The target was a LuxR-type helix-turn-helix domain protein from a bacterium of the PVC group. The site engaged by the binder, a nanobody, combined a helical face with loops near both ends of the target chain.

Target sequence: MKQRVLLQVGESSDGEVPPDLTLLSNRELEVFQLIGRGRQTREIADSLNLSVKTIETYRGNIKAKLKLDTSTDLICRAVRWAVEQGLQ

Starting nanobody: EVQLVESGGGLVQAGESLRLSCAASGSISSALQLGWYRQPPGKQREGVAAIDIFGDLIYAESVKGRFAISKANAKNTVYLQMNSLRPEDTAVYYCKVIHRRRIYWGQGTQVTVSS

Predicted structure:
Amino acid sequence: MKQRVLLQVGESSDGEVPPDLTLLSNRELEVFQLIGRGRQTREIADSLNLSVKTIETYRGNIKAKLKLDTSTDLICRAVRWAVEQGLQ
Amino acid sequence: EVQLVESGGGLVQAGESLRLSCAASGSISSALQLGWYRQPPGKQREGVAAIDIFGDLIYAESVKGRFAISKANAKNTVYLQMNSLRPEDTAVYYCKVIHRRRIYWGQGTQVTVSS
């Protein structure tokens, strides 16, 4: 299995998350990160002190913003973000 | 805007321990992720350990069981306890914070492990 840590100019001080993820609100990015860590909707809801319905709305919004069709696509993109950080 | 300053690096012998600190200029309690990365000589920067916003701890496979990441929110500081150090742990160690949609890096602290 090939694992890659993406070090954009490894000596850059600061930057932004990948361009597609800049479309996400702060709360959507939090949900997205938890999805990439394998958390289920109920676990995410509990962690954020929100209802499951609210988390499902966030998941739908994330899919729309990232142009993803399925929950599997969403999970794959979220896992790719975690892998790109070199810590999944 | 967050500024990060690492400290605690140095020269040690294989098998010894070091503790790195990363002082942040602002609150880290709402950071999406707090982490440590390292850049070995002549290689790309790689992830070492992280804490997500919910307190879950993440480790690279090569350091599991030897390194421990922690934080003190009241001190705006992230720590990396490095035990059983090996020559291949030699690197510049960088603190990383993801806050909202911004990524901040420290300047790095050198860790050199001699055999």

All structures and effects on binding described here were computed, and none was tested experimentally. Numbering runs sequentially along each chain and follows no antibody scheme.

In the starting model, CDR1 and CDR2 met the helical face around target Glu30, Gln33, Leu34 and Arg37. CDR3 ran along the target loop from Asp14 to Val17 and reached Asn26, while framework Tyr37 met the target's C-terminal end.

## Round 1: positions 58 and 104

Ile58Leu/Tyr104Leu came out behind the starting design in the prediction. In CDR2, Ile58 had rested against target Arg37 and Leu87, and in CDR3, Tyr104 had lain against target Asp14. The variant could not be placed reliably on the target, so its contacts offered no explanation, and the starting design remained the running best.

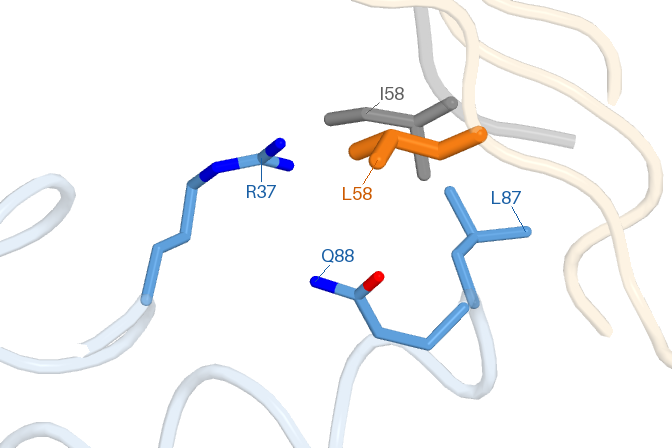
Ile58Leu is shown near target Arg37, Leu87 and Gln88, with the old side chain gray, the new one orange and target residues blue. These views use one predicted model apiece and draw its polar contacts as dashes; the text goes by what most predictions agree on, which may be fewer bonds.

## Round 2: positions 53, 54 and 56

The CDR2 mutations Ile53Ser/Phe54Leu/Asp56Glu came out far ahead in the prediction and gave a new running best. Ile53 had offered only hydrocarbon to target Glu30, whereas serine added a hydrogen bond. Leu54 kept the phenylalanine's contacts with target Leu34 and Ser47 but not Leu48. Glu56 preserved the salt bridge to target Arg39 and, being longer, also lay against it. Better polar pairing plausibly helped, though no single mutation could be credited.

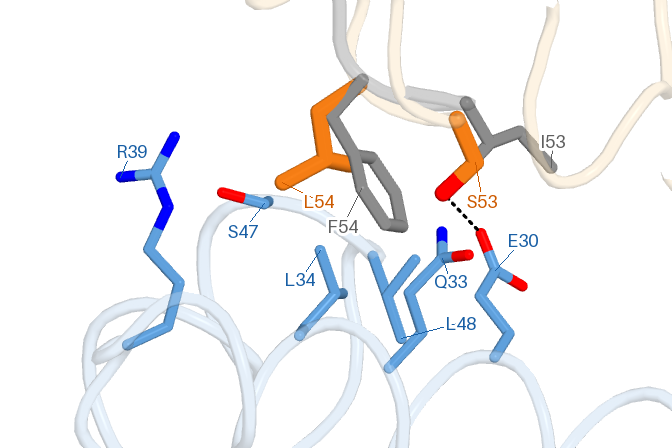
Phe54Leu and Ile53Ser are shown with target Glu30, Leu34, Ser47 and Leu48.

## Round 3: positions 33 and 52

The prediction put Gln33Thr/Asp52Leu ahead, and both mutations were carried forward. The binder's Gln33, in CDR1, had only grazed the target, while threonine hydrogen-bonded to the target's own Gln33. In CDR2, Asp52 had originally formed a salt bridge with target Arg37 but was hardly engaged in the running best. Leucine settled against target Gln33 and Arg37, perhaps suiting the aliphatic stems of those side chains better than a poorly paired charge.

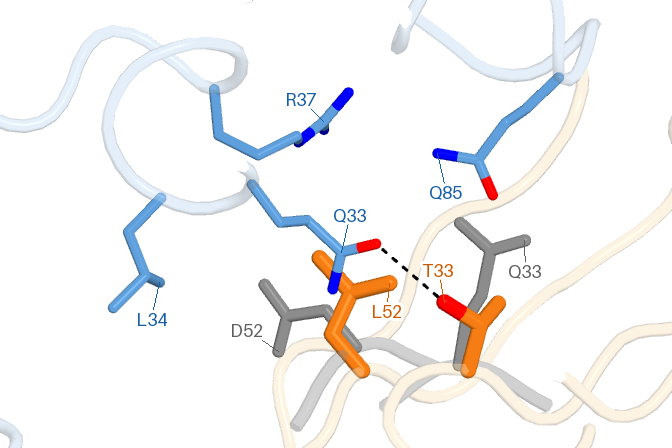
Asp52Leu and Gln33Thr appear beside target Gln33, Leu34, Arg37 and Gln85.

## Round 4: position 32

Leu32Ile, in CDR1, fell behind the running best in the prediction. Leucine had nestled against target Leu29, Glu30 and Gln33. Isoleucine kept the backbone hydrogen bond to that glutamine but lost the packing against it, and framework Arg45 lost its salt bridge to target Glu11. Since the two isomers differ in where they branch, shape probably mattered here.

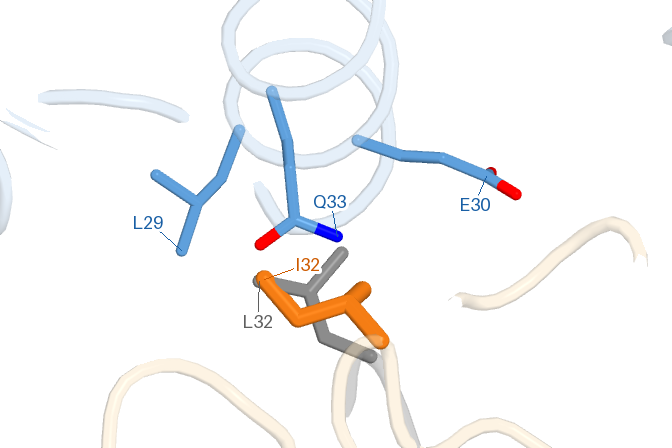
Leu32Ile is shown with target Leu29, Glu30 and Gln33.

## Round 5: position 54

With Leu54Val, the design moved ahead in the prediction and became the running best. The smaller CDR2 side chain still touched target Leu34 and Ser47 but gave up Leu48, which leucine had reached since round 3. Binder Arg45 also lost target Glu11, and binder Ile98 lost target Trp81. These losses did not explain the gain, although a compact, beta-branched residue may have suited the loop's conformation.

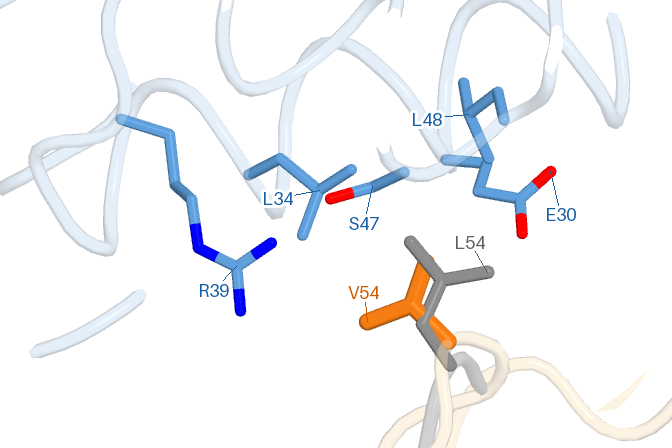
Leu54Val appears near target Leu34, Ser47 and Leu48.

## Round 6: positions 98, 100 and 103

Ile98His/Arg100Asn/Ile103His, all in CDR3, came out far behind in the prediction. His98 reached target Trp81, and Asn100 hydrogen-bonded to target Asn26. His103, however, lost the isoleucine's main-chain hydrogen bond to target Gly15 and its contact with Val17. The whole nanobody shifted, and its Leu32 lost the backbone bond to target Gln33. Loosening CDR3 from the target loop may have outweighed the new contacts.

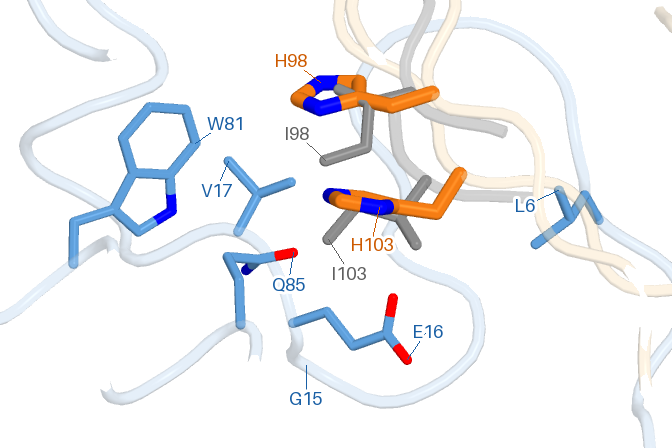
Ile103His and Ile98His are shown with target Gly15, Glu16, Val17 and Trp81.

## Round 7: positions 33, 100 and 101

Thr33Ser/Arg100Asp/Arg101Lys came out ahead in the prediction and took over as the running best. Where Arg100 had simply leaned on target Asn26, aspartate made a hydrogen bond. Lys101 retained the bonds to the backbone of target Val17 and Leu24 and packed against Val17, while giving up the arginine's contacts with Asn26 and Leu29. Ser33 lost the threonine's bond to target Gln33. In effect, hydrogen bonding to target Asn26 passed from binder position 101 to 100, possibly a better arrangement, though the mutations were not separated.

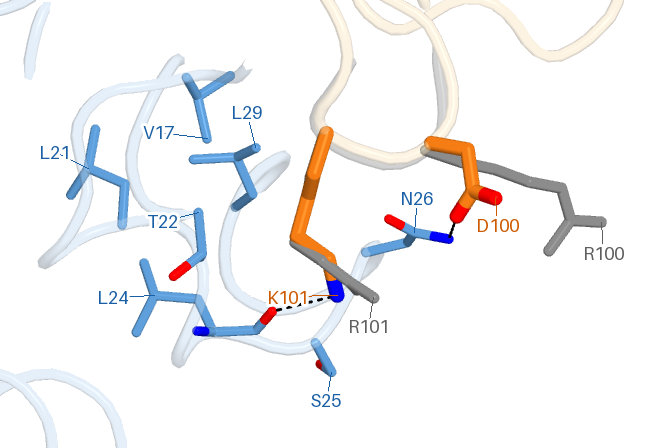
Arg101Lys and Arg100Asp appear with target Val17, Thr22, Leu24, Asn26 and Leu29.

## Round 8: positions 32 and 52

Leu32His/Leu52His landed far behind in the prediction. By now Leu32 touched target Leu29, Glu30, Gln33 and Trp81. His32 gained a hydrogen bond to target Asn26 but kept only Leu29 from that packing. His52 stayed against target Arg37 and lost Gln33. The polar rings were probably poor substitutes for aliphatic side chains on this helix.

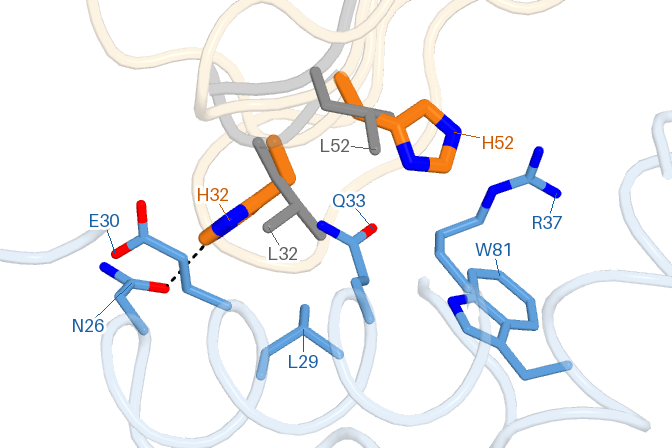
Leu32His and Leu52His are shown among target Asn26, Leu29, Gln33, Arg37 and Trp81.

## Round 9: positions 53, 58 and 100

The prediction placed Ser53Leu/Ile58Glu/Asp100Arg far behind the running best. Leu53 could not replace the serine's hydrogen bond to target Glu30, and Arg100 scarcely reached target Asn26. Glu58 formed a salt bridge with target Arg37, but binder Glu56 lost its own bridge to that arginine. The variant thus seemed to sacrifice hydrogen bonds while merely moving a charge pair.

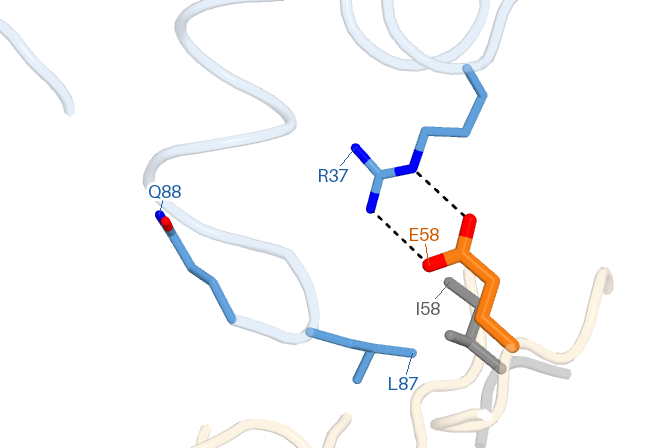
Ile58Glu is shown beside target Arg37, Leu87 and Gln88.

## Round 10: positions 50, 58 and 103

Ala50Ile/Ile58Lys/Ile103Val trailed the running best in the prediction. The larger Ile50, in CDR2, made fuller contact with target Leu87. Lys58 lost the packing against target Arg37, perhaps through repulsion between like charges. The shorter Val103 lost target Val17 and the main-chain bond to Gly15, and framework Gly47 lost its backbone bond to target Gly86. Any of these losses could have contributed.

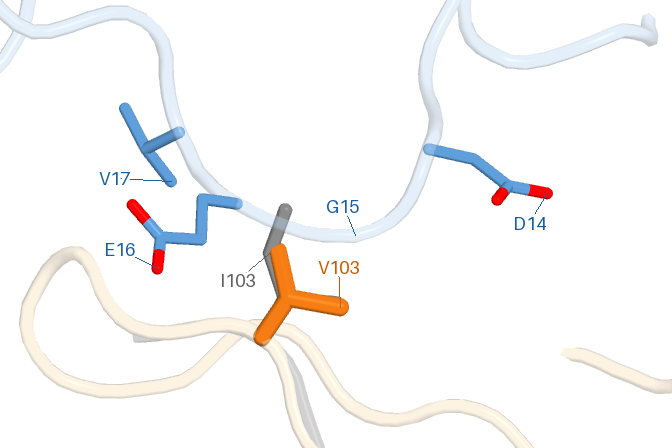
Ile103Val appears alongside target Asp14, Gly15, Glu16 and Val17.

## Round 11: position 98

On its own, Ile98Phe came out behind in the prediction. Isoleucine had only brushed target Val17 and Trp81, and the aromatic ring packed against both. However, binder Lys101 lost its main-chain hydrogen bond to target Val17, as did binder Gly47 to target Gly86. The extra bulk in CDR3 may have filled space at the cost of backbone pairing.

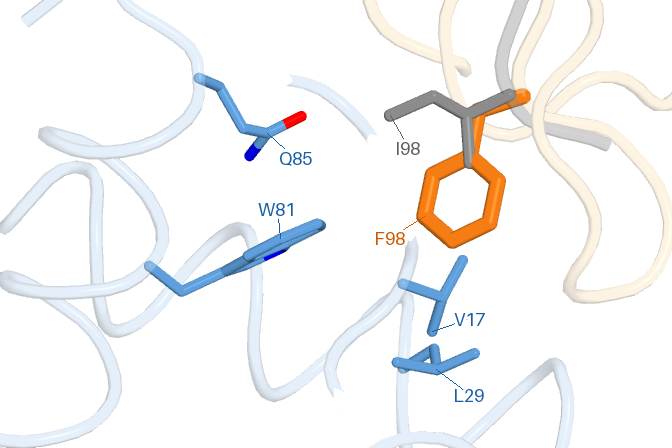
Ile98Phe is shown with target Val17, Leu29, Trp81 and Gln85.

## Round 12: positions 52, 54 and 100

Leu52Val/Val54Tyr/Asp100Arg finished behind in the prediction. Val52 still touched target Gln33 but no longer reached Arg37, and Arg100 lost the aspartate's hydrogen bond to target Asn26. Tyr54 kept the contacts with target Leu34 and Ser47 and added a hydrogen bond to Arg39, which apparently did not compensate.

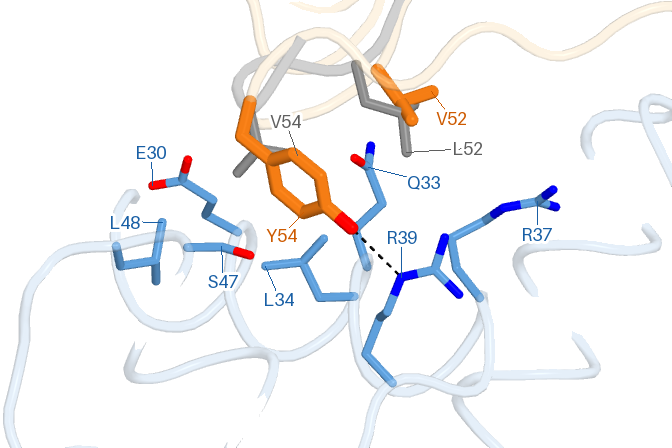
Val54Tyr and Leu52Val appear near target Gln33, Leu34, Arg37, Arg39 and Ser47.

## Round 13: position 58

The single mutation Ile58Asp left the design behind the running best in the prediction. Aspartate maintained contact with target Arg37 and added a salt bridge, while binder Leu52 slipped off target Gln33. Because binder Glu56 already paired with that arginine, another carboxylate may have gained too little to pay for shedding water.

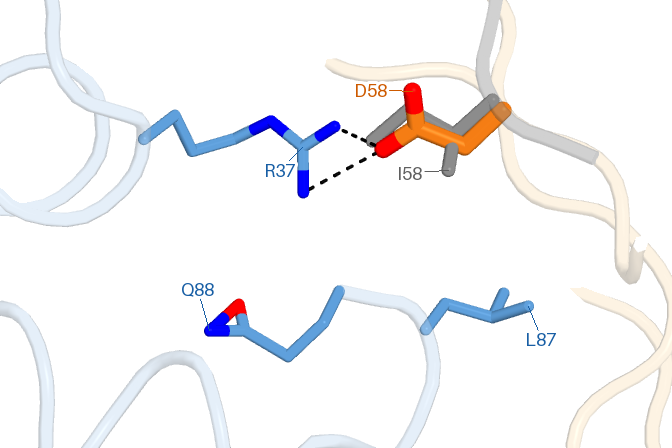
Ile58Asp is shown with target Arg37, Leu87 and Gln88.

## Round 14: positions 32, 50 and 104

Leu32Phe/Ala50Gly/Tyr104Asp came out far behind in the prediction. No dependable binding geometry emerged, so the cause stayed uncertain. Phenylalanine might have crowded the leucine's place by target Leu29 and Trp81, and Asp104 would have put negative charge where tyrosine had met target Asp14. Ala50 had made only glancing contact with target Leu87.

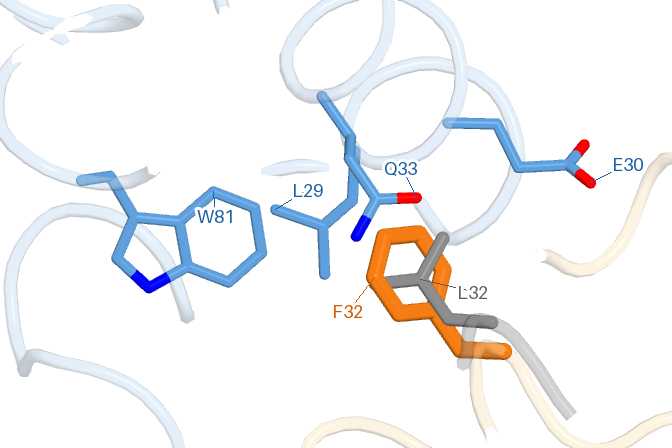
Leu32Phe appears with target Leu29, Glu30, Gln33 and Trp81.

## Round 15: positions 96, 102 and 104

In the prediction, the CDR3 mutations Lys96Tyr/Arg102Lys/Tyr104Met fell far behind. Lys96 had been only loosely near target Gln85, and Arg102 near target Gly15 and Glu16, whereas Tyr104 had rested on target Asp14. The variant's placement was too uncertain to read new contacts. It shared that problem, and the loss of Tyr104, with rounds 1 and 14, hinting that the tyrosine helped hold CDR3 in position.

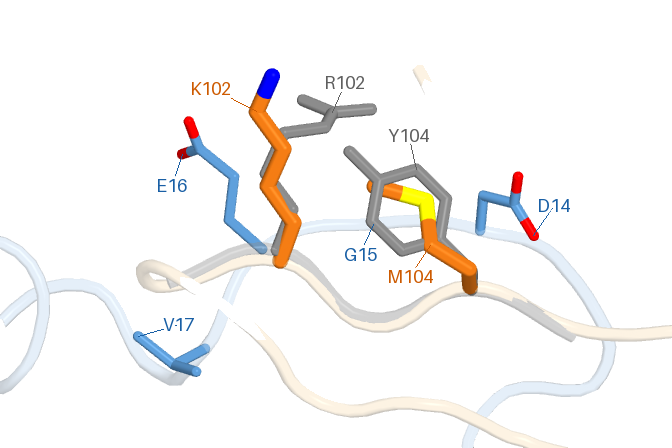
Arg102Lys and Tyr104Met are shown by target Asp14 to Val17, with the variant superimposed on the earlier design's pose.

## Round 16: positions 32 and 100

Leu32Tyr/Asp100Glu ended far behind the running best in the prediction. Tyr32 hydrogen-bonded to target Gln33 and Trp81 but lost the leucine's packing against Glu30 and Trp81. Glu100 kept the aspartate's charge yet lost its hydrogen bond to target Asn26. Both replacements may have been too long for their places.

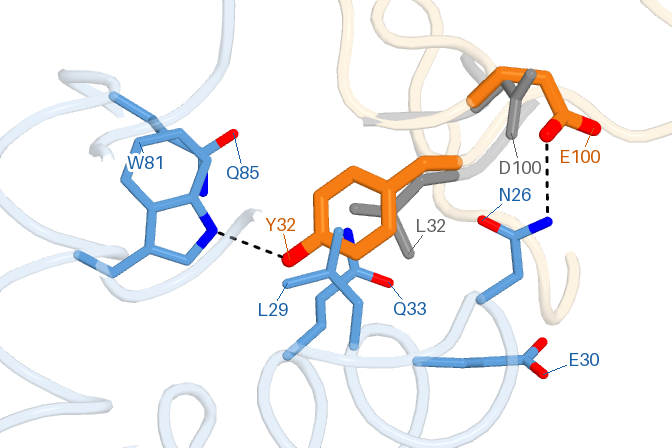
Leu32Tyr and Asp100Glu are shown with target Asn26, Leu29, Glu30, Gln33 and Trp81.

## Round 17: positions 30, 33 and 56

Ser30Asp/Ser33Leu/Glu56Asp came out about level in the prediction, and the running best was retained. In CDR1, position 30 had no lasting target contact before or after, and position 33 remained peripheral. The shorter Asp56 kept the salt bridge to target Arg39 but not Arg37. Binder Leu52 lost its packing, while binder Ala50 gained target Leu87. These changes either mattered little or offset one another.

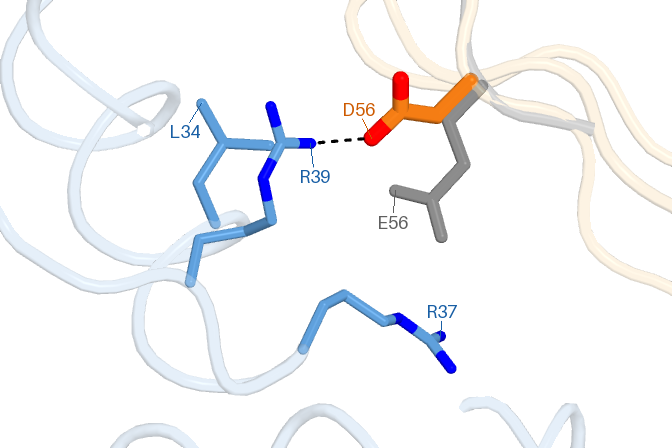
Glu56Asp appears beside target Leu34, Arg37 and Arg39.

## Round 18: positions 32, 58 and 104

The prediction left Leu32Phe/Ile58Gly/Tyr104Leu far behind. The mutations enlarged the side chain facing target Leu29 and Trp81, removed the one against target Arg37 and replaced the ring beside target Asp14. The modeled complex was too unreliable to show which change mattered most.

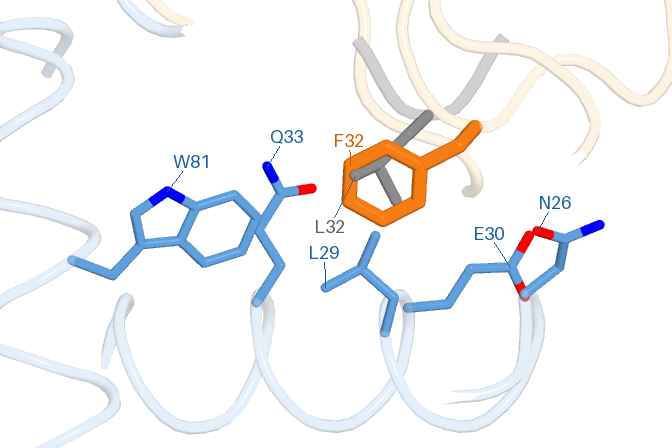
Leu32Phe is shown among target Asn26, Leu29, Glu30, Gln33 and Trp81.

## Round 19: positions 52, 56 and 103

Leu52Ile/Glu56Val/Ile103Arg came out far behind in the prediction. Ile52 exchanged contact with target Arg37 for Leu34. Val56 touched target Arg39 but could not form the glutamate's salt bridges. Arg103 bonded to the backbone of target Glu16 while losing Val17 and the main-chain bond to Gly15. Disturbing CDR2's charge pairing and CDR3's backbone pairing together was a likely cause.

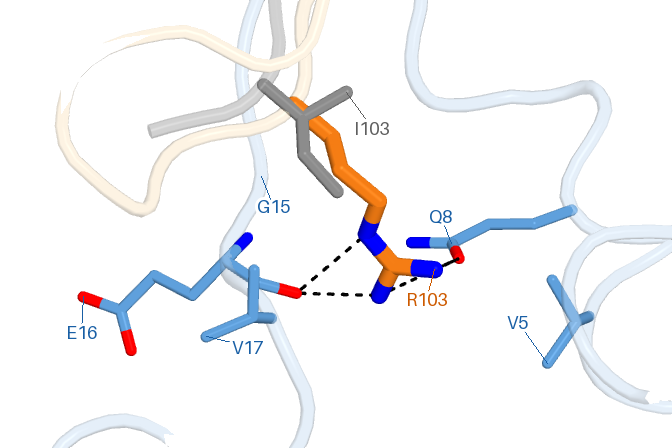
Ile103Arg appears with target Gln8, Gly15, Glu16 and Val17.

## The resulting design

The best design overall was that of round 7, which came out far ahead of the start in the prediction and had a confidently modeled interface. It carried Gln33Ser/Asp52Leu/Ile53Ser/Phe54Val/Asp56Glu/Arg100Asp/Arg101Lys.

Final nanobody: EVQLVESGGGLVQAGESLRLSCAASGSISSALSLGWYRQPPGKQREGVAAILSVGELIYAESVKGRFAISKANAKNTVYLQMNSLRPEDTAVYYCKVIHDKRIYWGQGTQVTVSS

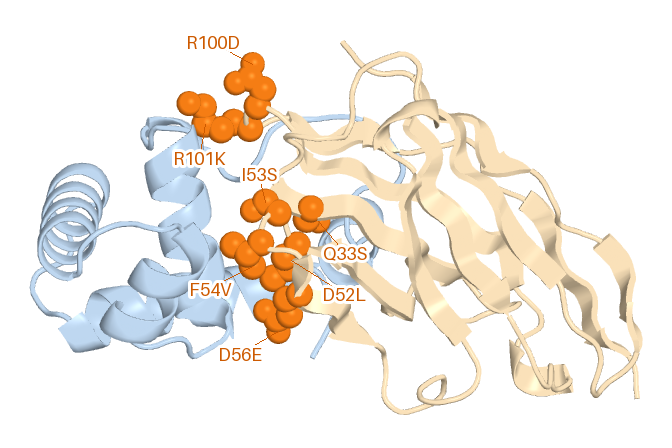
The whole final complex is shown with the target pale blue, the binder pale orange and side chains that differ from the start as orange spheres.

## What the target wanted from a binder

On the helical face, the predictions favored aliphatic side chains of the right shape beside well-placed polar partners. Leucine suited binder position 32, where even isoleucine fell behind and every variant carrying a ring fell far behind. In CDR2 they favored leucine at 52, serine at 53 to bond with target Glu30, and an acid at 56 for target Arg39, though these were only tested in combinations. Single mutations supported valine over leucine at 54 and isoleucine over aspartate at 58.

In CDR3, the predictions favored aspartate at 100 for target Asn26, with Lys101 and Ile103 pairing their backbones with target Val17 and Gly15. Every variant that replaced Ile103 lost the Gly15 bond, and every one that replaced Tyr104 lacked a reliable placement, although other mutations always came along. Framework Tyr37, Arg45, Gly47 and Trp105 completed the interface but were never varied.

The predictions argued against added bulk at binder positions 32 and 98, charge at 58, and changes that loosened CDR3 from the target loop. A new hydrogen bond or salt bridge often failed to improve predicted binding when existing packing or backbone pairing was lost with it.